Biochemist: A lysine stands out in this largely nonpolar site on an HNH endonuclease family protein from Streptomyces. We start with a 68-residue minibinder.

The target is: MTSVVAARAEVLKEEVVVAPVREVGCKLSGGRWYSAYDNQYIDGPAAPGIDHFVPLAEAWDSGASQWSPAERQAYANDLDAARSLIAVSAKTSRSKADQDPTTWLPPFEGYRCQYIADWIVTKIRWQLSIDTTGKSALAEAAAGCANAPVGVPLAR

The starting design is: VLAPDEVEVVVRVRRVDGRPVLDLDESSSPAELFLFAFSGDPGDPVRRALRRLARAEPGEHRVRLPRR

This is the structural model for those sequences.
Amino acid sequence: MTSVVAARAEVLKEEVVVAPVREVGCKLSGGRWYSAYDNQYIDGPAAPGIDHFVPLAEAWDSGASQWSPAERQAYANDLDAARSLIAVSAKTSRSKADQDPTTWLPPFEGYRCQYIADWIVTKIRWQLSIDTTGKSALAEAAAGCANAPVGVPLAR
Amino acid sequence: VLAPDEVEVVVRVRRVDGRPVLDLDESSSPAELFLFAFSGDPGDPVRRALRRLARAEPGEHRVRLPRR
């Protein structure tokens, strides 16, 4: 059970804007997170959802179906890259579901350039494919985005 | 000599804790990162280039990629 539960706790800790306060009996109260997908703050006690930036179903379809179970587990719990897992509003996580950028982009337009870059970086990091339609959609969506250097730590 | 539908890209390979890190710091936008995207086609030259870079010695490597 090293598991989605442990990764969730670590993502929430890393991404918190205002840390929850520990109360008597180990209960936590408060806390504030920022959801970049929709430019919303999420106030506790309910924590945000944890989204795989490139959804697990997308990874399966892009080459992970051929990996060992241990390799798929490593993907699902990838804490070693900045944007493999992200805390976001439950609403936008549900809206995105398993979609790729051809059918879903974050509703906050100010995040779209970073979203596109992180999508490609995650695919490069894990050696996952992008179909022709997806590649064209990414190029079109990113046409006005600024250049930025990027280092991609390879997982495979 | 490059084909008209190719671009030559320099990728710097580093090792951090034994893992390869690819520096994709060409003067490209996030849109230009799609040069490193590859299809499911087993013969995709971008996939082949990335696999080669993953095993490469640290340093600069030149790769030829499809322009689109």

How does the binder sit near that lysine?

Structural biologist: Its first helix and the following loop lie against the target's Lys135 and nearby helices, while its second strand pairs with the target's strand around Val152. All structures and outcomes here are computed, with no experimental confirmation.

Biochemist: Should the binder swap P20A be avoided?

Structural biologist: Not necessarily; it's predicted to be neutral. In the pairing strand, alanine keeps Pro20's backbone hydrogen bond and packing with the target's Leu154, so the ring seems dispensable. The start remains the best design so far.

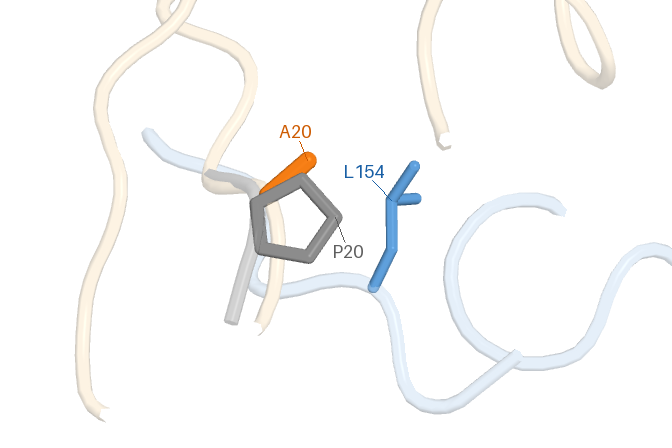
P20A beside the target's Leu154, with the old side chain gray, the new one orange and target residues blue. Here and below, any dashes link polar atoms that lie close in one sampled model; the discussion ignores those that don't recur across predictions.

Biochemist: Does the L50W variant bind less or more avidly than the best design so far?

Structural biologist: Far less avidly, the prediction says. Leu50, in the binder's second helix, only grazes the target's Ile124. Tryptophan presses against Ile124 and Gln127, but the pose shifts, suggesting that the indole is too bulky here. Leucine stays.

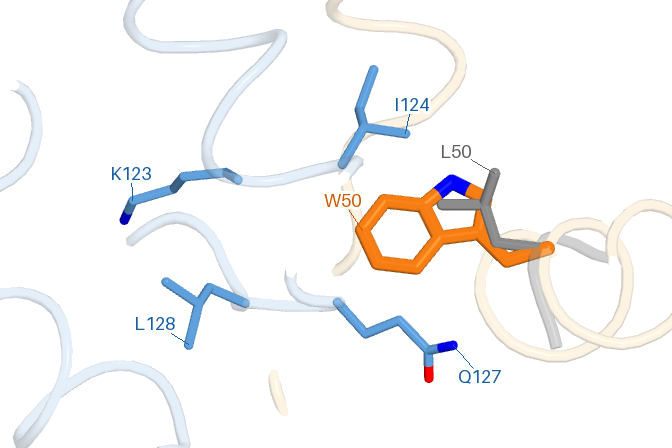
L50W with the target's Lys123, Ile124, Gln127 and Leu128.

Biochemist: Does D23E enhance affinity?

Structural biologist: No, predicted affinity is comparable, so we keep aspartate. Either acid at this strand position merely brushes the target's Val150 and Gly151, and the extra length finds no partner.

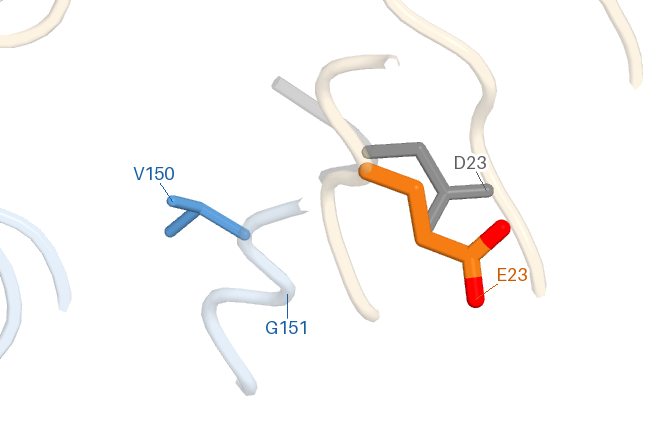
D23E near the target's Val150 and Gly151.

Biochemist: How does L22V alter recognition of the target?

Structural biologist: Modelled recognition is essentially unchanged. Like Leu22 in the pairing strand, valine hydrogen-bonds backbone to backbone with the target's Val152 and rests on Leu154. A smaller aliphatic group appears sufficient, but it isn't adopted.

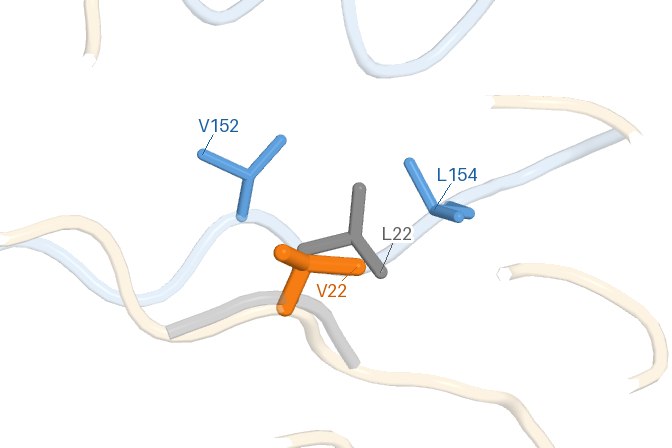
L22V with the target's Val152 and Leu154.

Biochemist: Should we avoid F36V?

Structural biologist: Yes, predicted binding drops. Phe36, in the binder's first helix, lies against the target's Ile124, whereas valine makes no lasting contact and is probably too short. The binder's Glu26 picks up contacts with Asn147 and Ala148, but others are lost, and phenylalanine stays.

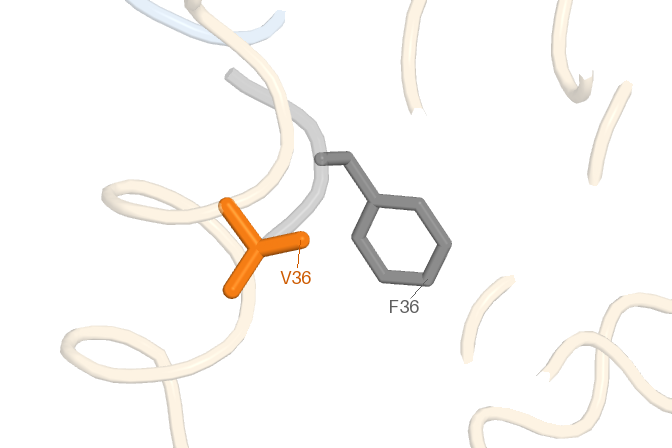
F36V, with the old binder laid onto the new pose and no target residue close enough to draw.

Biochemist: Would S29T bind less or more avidly?

Structural biologist: About equally avidly, as modelled. Ser29, early in the first helix, sits against the target's Asn147, and so does threonine. The added methyl brings no new partner, so serine remains.

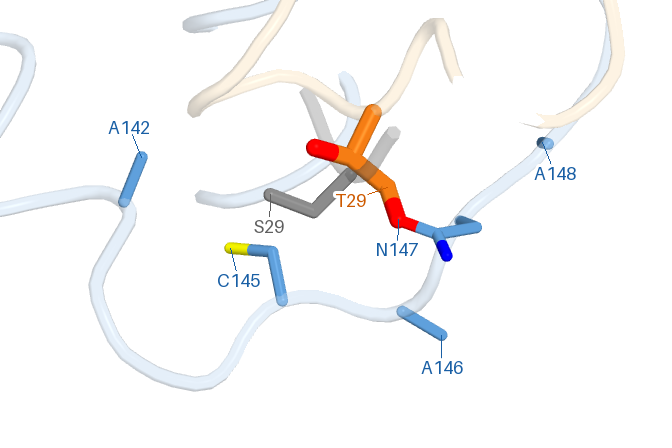
S29T near the target's Cys145, Ala146, Asn147 and Ala148.

Biochemist: Does S29W show enhanced affinity over the best design so far?

Structural biologist: No, computed affinity is similar. Tryptophan extends beyond the target's Asn147 to Ile116, Ala117, Cys145 and Ala148, and hydrogen-bonds to the Ala146 backbone. Meanwhile the binder's Leu24, Asp25 and Pro30 each give up some packing, which may offset the gain. We leave the swap behind.

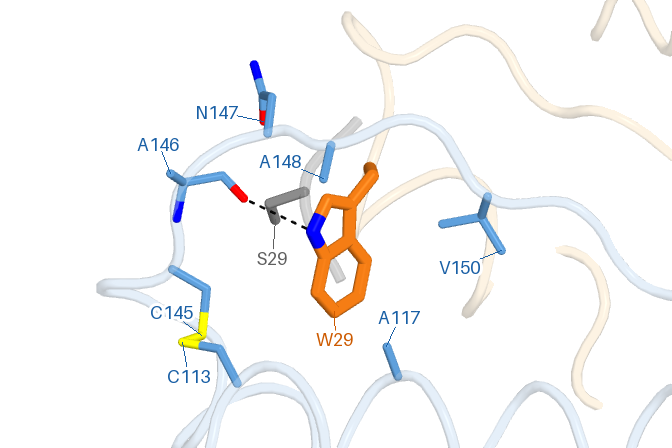
S29W among the target's Ala117, Cys145, Ala146, Asn147 and Ala148.

Biochemist: What does S39E do to recognition?

Structural biologist: Little, according to the prediction. Ser39, in the loop after the first helix, skims the target's Ser129 and Ile130. Glutamate reaches Thr132 and hydrogen-bonds to it, but an exposed bond may be worth little when water competes. Serine stays.

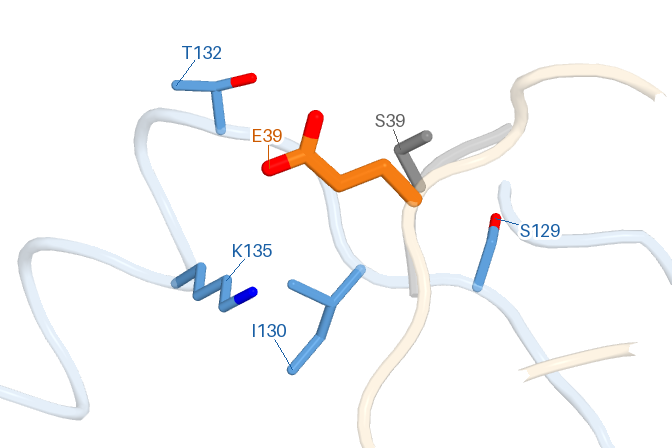
S39E with the target's Ser129, Ile130, Thr132 and Lys135.

Biochemist: Is L22N one to avoid?

Structural biologist: Yes, predicted binding falls sharply. Leucine pairs with the target's Val152 and packs against Leu154; with asparagine, the model cannot place the binder reliably, so there are no new contacts to interpret. Since valine is tolerated, I infer that the polar amide suits this greasy spot poorly. We keep leucine.

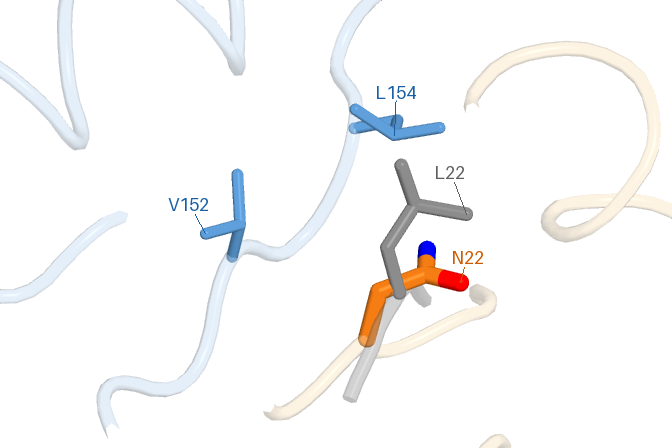
L22N with the target's Val152 and Leu154.

Biochemist: Is binding less or more avid with L50E?

Structural biologist: Less avid, by prediction, so it is dropped. Where leucine grazes the target's Ile124, glutamate grazes Ile124, Gln127 and Leu154, and the binder's Leu24, Phe34 and Phe38 lose some packing. A charge is probably costly beside these largely nonpolar neighbours. Taken with tryptophan, this suggests a preference for a moderate, greasy side chain.

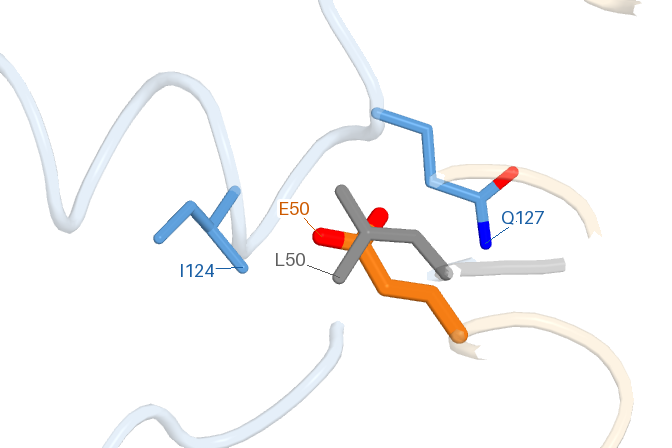
L50E near the target's Ile124 and Gln127.

Biochemist: Is affinity enhanced by F38S?

Structural biologist: No, it is expected to be comparable. The binder's loop residue Phe38 covers the target's Gln127, Leu128 and Ser129 and makes a backbone hydrogen bond with Ile130. Serine loses that packing but keeps the bond, and the binder's Arg47 gains one to the Gln127 backbone. The ring seems replaceable, though we retain it.

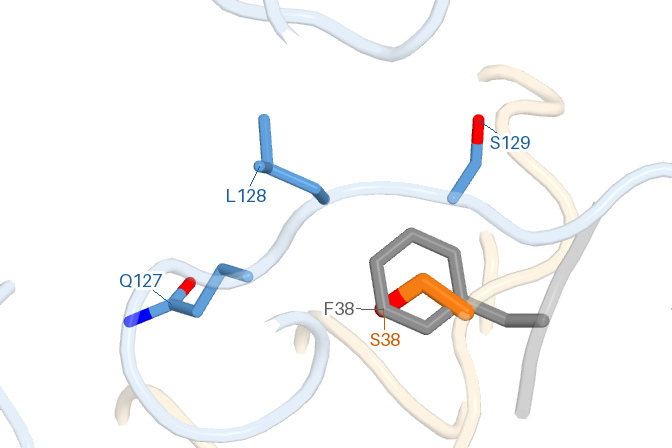
F38S with the target's Gln127, Leu128 and Ser129.

Biochemist: How does A37Y change the way the binder recognises the target?

Structural biologist: Predicted recognition worsens. Ala37, just past the first helix, nestles against the target's Ile130 and Lys135. Tyrosine adds Ile120 and Leu138, so lost contacts don't explain this. Perhaps the ring crowds the space or buries its hydroxyl without a partner. Alanine stays.

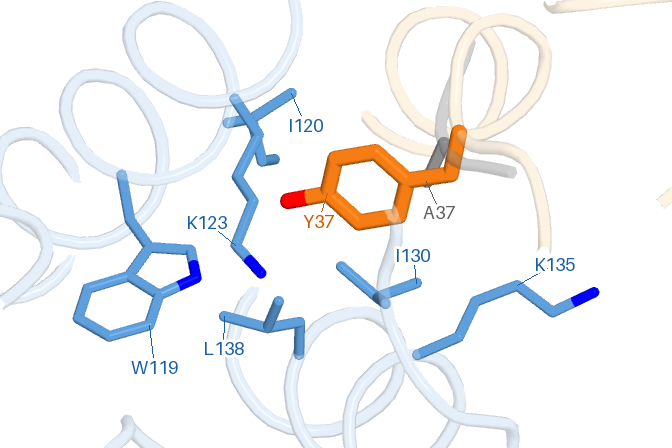
A37Y among the target's Ile120, Ile130, Lys135 and Leu138.

Biochemist: Should F36I be avoided?

Structural biologist: Not necessarily; it's neutral in the model and isn't carried forward. Isoleucine preserves phenylalanine's packing on the target's Ile124, which valine loses. Reaching that residue with a nonpolar group seems to matter more than being aromatic.

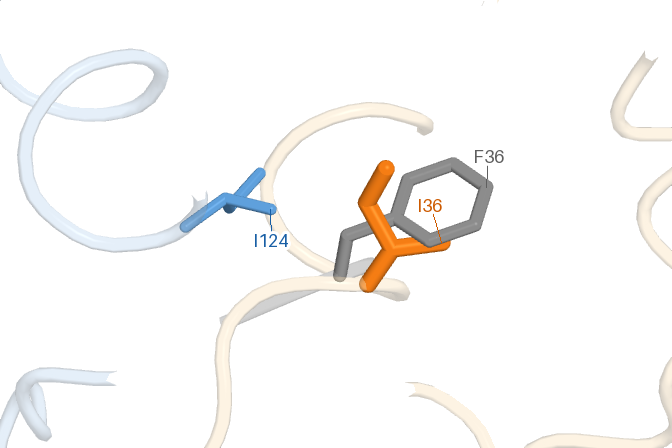
F36I beside the target's Ile124.

Biochemist: Does F38E make binding less or more avid?

Structural biologist: Less avid, the model predicts, so phenylalanine stays. Glutamate only brushes the target's Ser129 and Ile130, giving up both the ring's packing and the backbone bond to Ile130. The binder's Leu33 also leaves Ala117. Serine manages without the ring, so the lost bond or the new charge is the likelier cause.

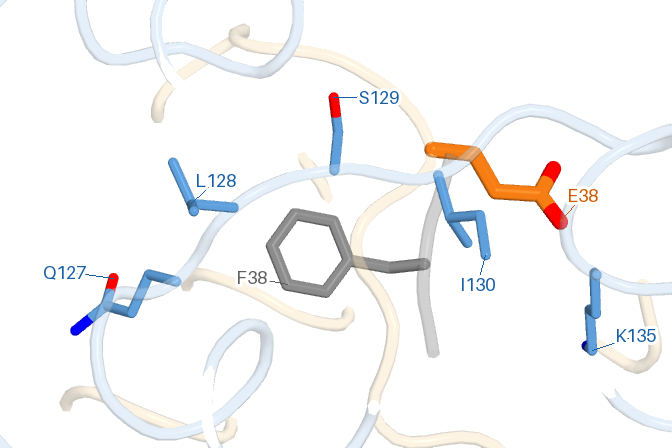
F38E near the target's Gln127, Leu128, Ser129, Ile130 and Lys135.

Biochemist: Does the F34I variant have enhanced affinity?

Structural biologist: Yes, predicted affinity is enhanced. Phe34, in the first helix, leans on the target's Lys135 and Ala139. Isoleucine keeps Lys135 and meets Leu138 instead, while the binder's Pro30 gains Ile116. The compact, branched side chain may let the helix settle more snugly. With F34I carried forward, this becomes the best design so far.

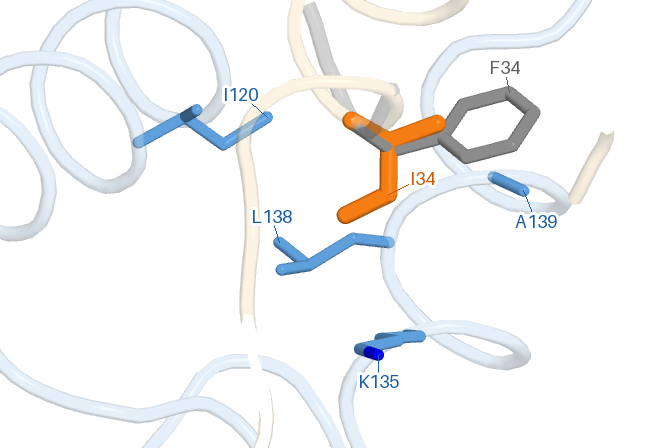
F34I with the target's Ile120, Lys135, Leu138 and Ala139.

Biochemist: On that background, how does L22Y affect recognition?

Structural biologist: Recognition worsens in the prediction. Tyrosine keeps leucine's contacts with the target's Val152 and Leu154 and adds Ile124. However, the binder's Leu24 comes off Val152, and its Ser29 loses a backbone hydrogen bond to Asn147. Alongside valine and asparagine, this suggests the position wants something nonpolar and modest in size. Leucine remains.

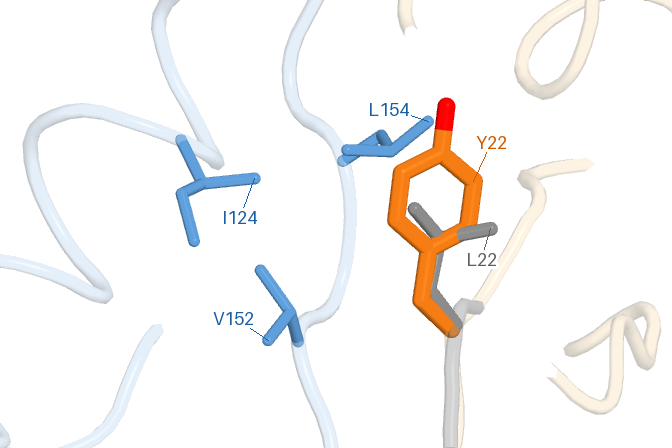
L22Y with the target's Ile124, Val152 and Leu154.

Biochemist: Should we steer clear of R19Q?

Structural biologist: Not necessarily; predicted binding holds level. Arg19, in the pairing strand, has no persistent target contact in this design, and glutamine just skims the target's Leu154. The charge seems to matter little, and we continue with F34I alone.

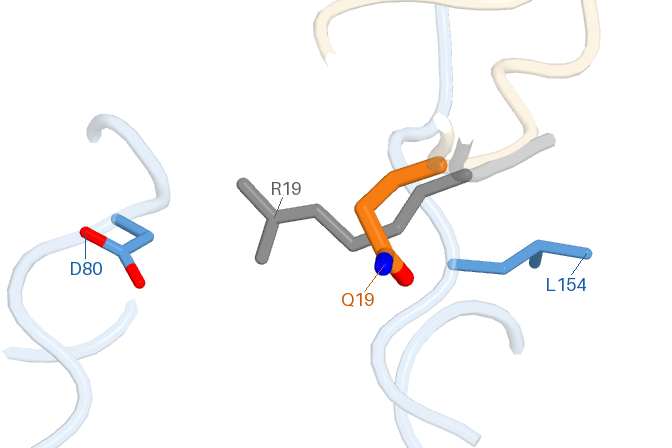
R19Q near the target's Asp80 and Leu154.

Biochemist: Does P30I bind less or more avidly than the best design so far?

Structural biologist: More avidly, as predicted by the model, and we keep it. Pro30, early in the first helix, rests on the target's Cys113, Ile116, Ala117 and Cys145. Isoleucine trades these for packing and a backbone hydrogen bond with Asn147. Unlike proline, it has a backbone NH to donate, which may explain the gain. Nearby, the binder's Ser29 bonds to the Ala148 backbone, Glu26 meets Pro149, and Leu24 moves from Val152 to Val150.

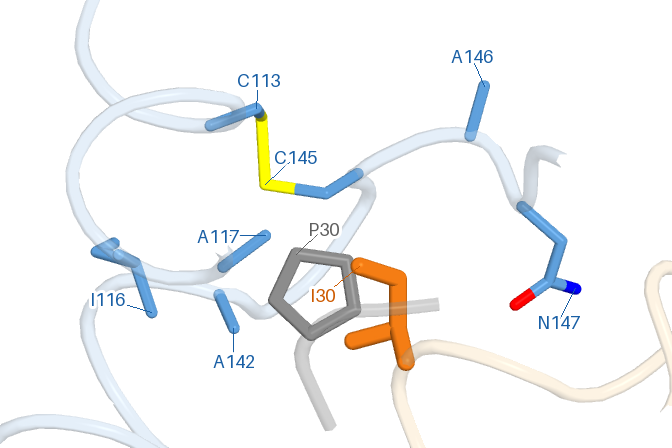
P30I with the target's Cys113, Ile116, Ala117, Cys145 and Asn147.

Biochemist: Which design comes out best overall?

Structural biologist: The one carrying P30I+F34I, which has a confidently modelled interface and is predicted to bind far better than the start.

Its sequence is: VLAPDEVEVVVRVRRVDGRPVLDLDESSSIAELILFAFSGDPGDPVRRALRRLARAEPGEHRVRLPRR

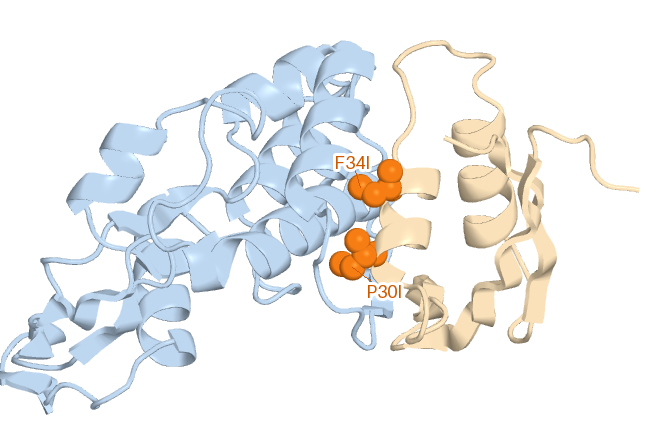
The whole final complex, target pale blue and binder pale orange, with the side chains changed from the start as orange spheres.

Biochemist: So what does this target want from a binder?

Structural biologist: The predictions favor a strand whose positions 20, 22 and 24 pair through their backbones with the target's Leu154, Val152 and Val150, with leucine or valine at 22. In the binder's first helix, they favor Ile30 at the target's Asn147, Ile34 against Lys135 and Leu138, and phenylalanine or isoleucine at 36 to reach Ile124. The binder's Leu33, never varied, covers Ala117, Ile120, Val121 and Val150.

Beyond that helix, they favor a small residue at 37, an uncharged one at 38 that keeps the backbone bond to the target's Ile130, and leucine at 50. Binder positions 19, 20, 23, 29 and 39 tolerate the swaps tried. The predictions argue against asparagine at 22, valine at 36, glutamate at 38 or 50, and large aromatics at 22, 37 or 50, even where those rings touch more of the target.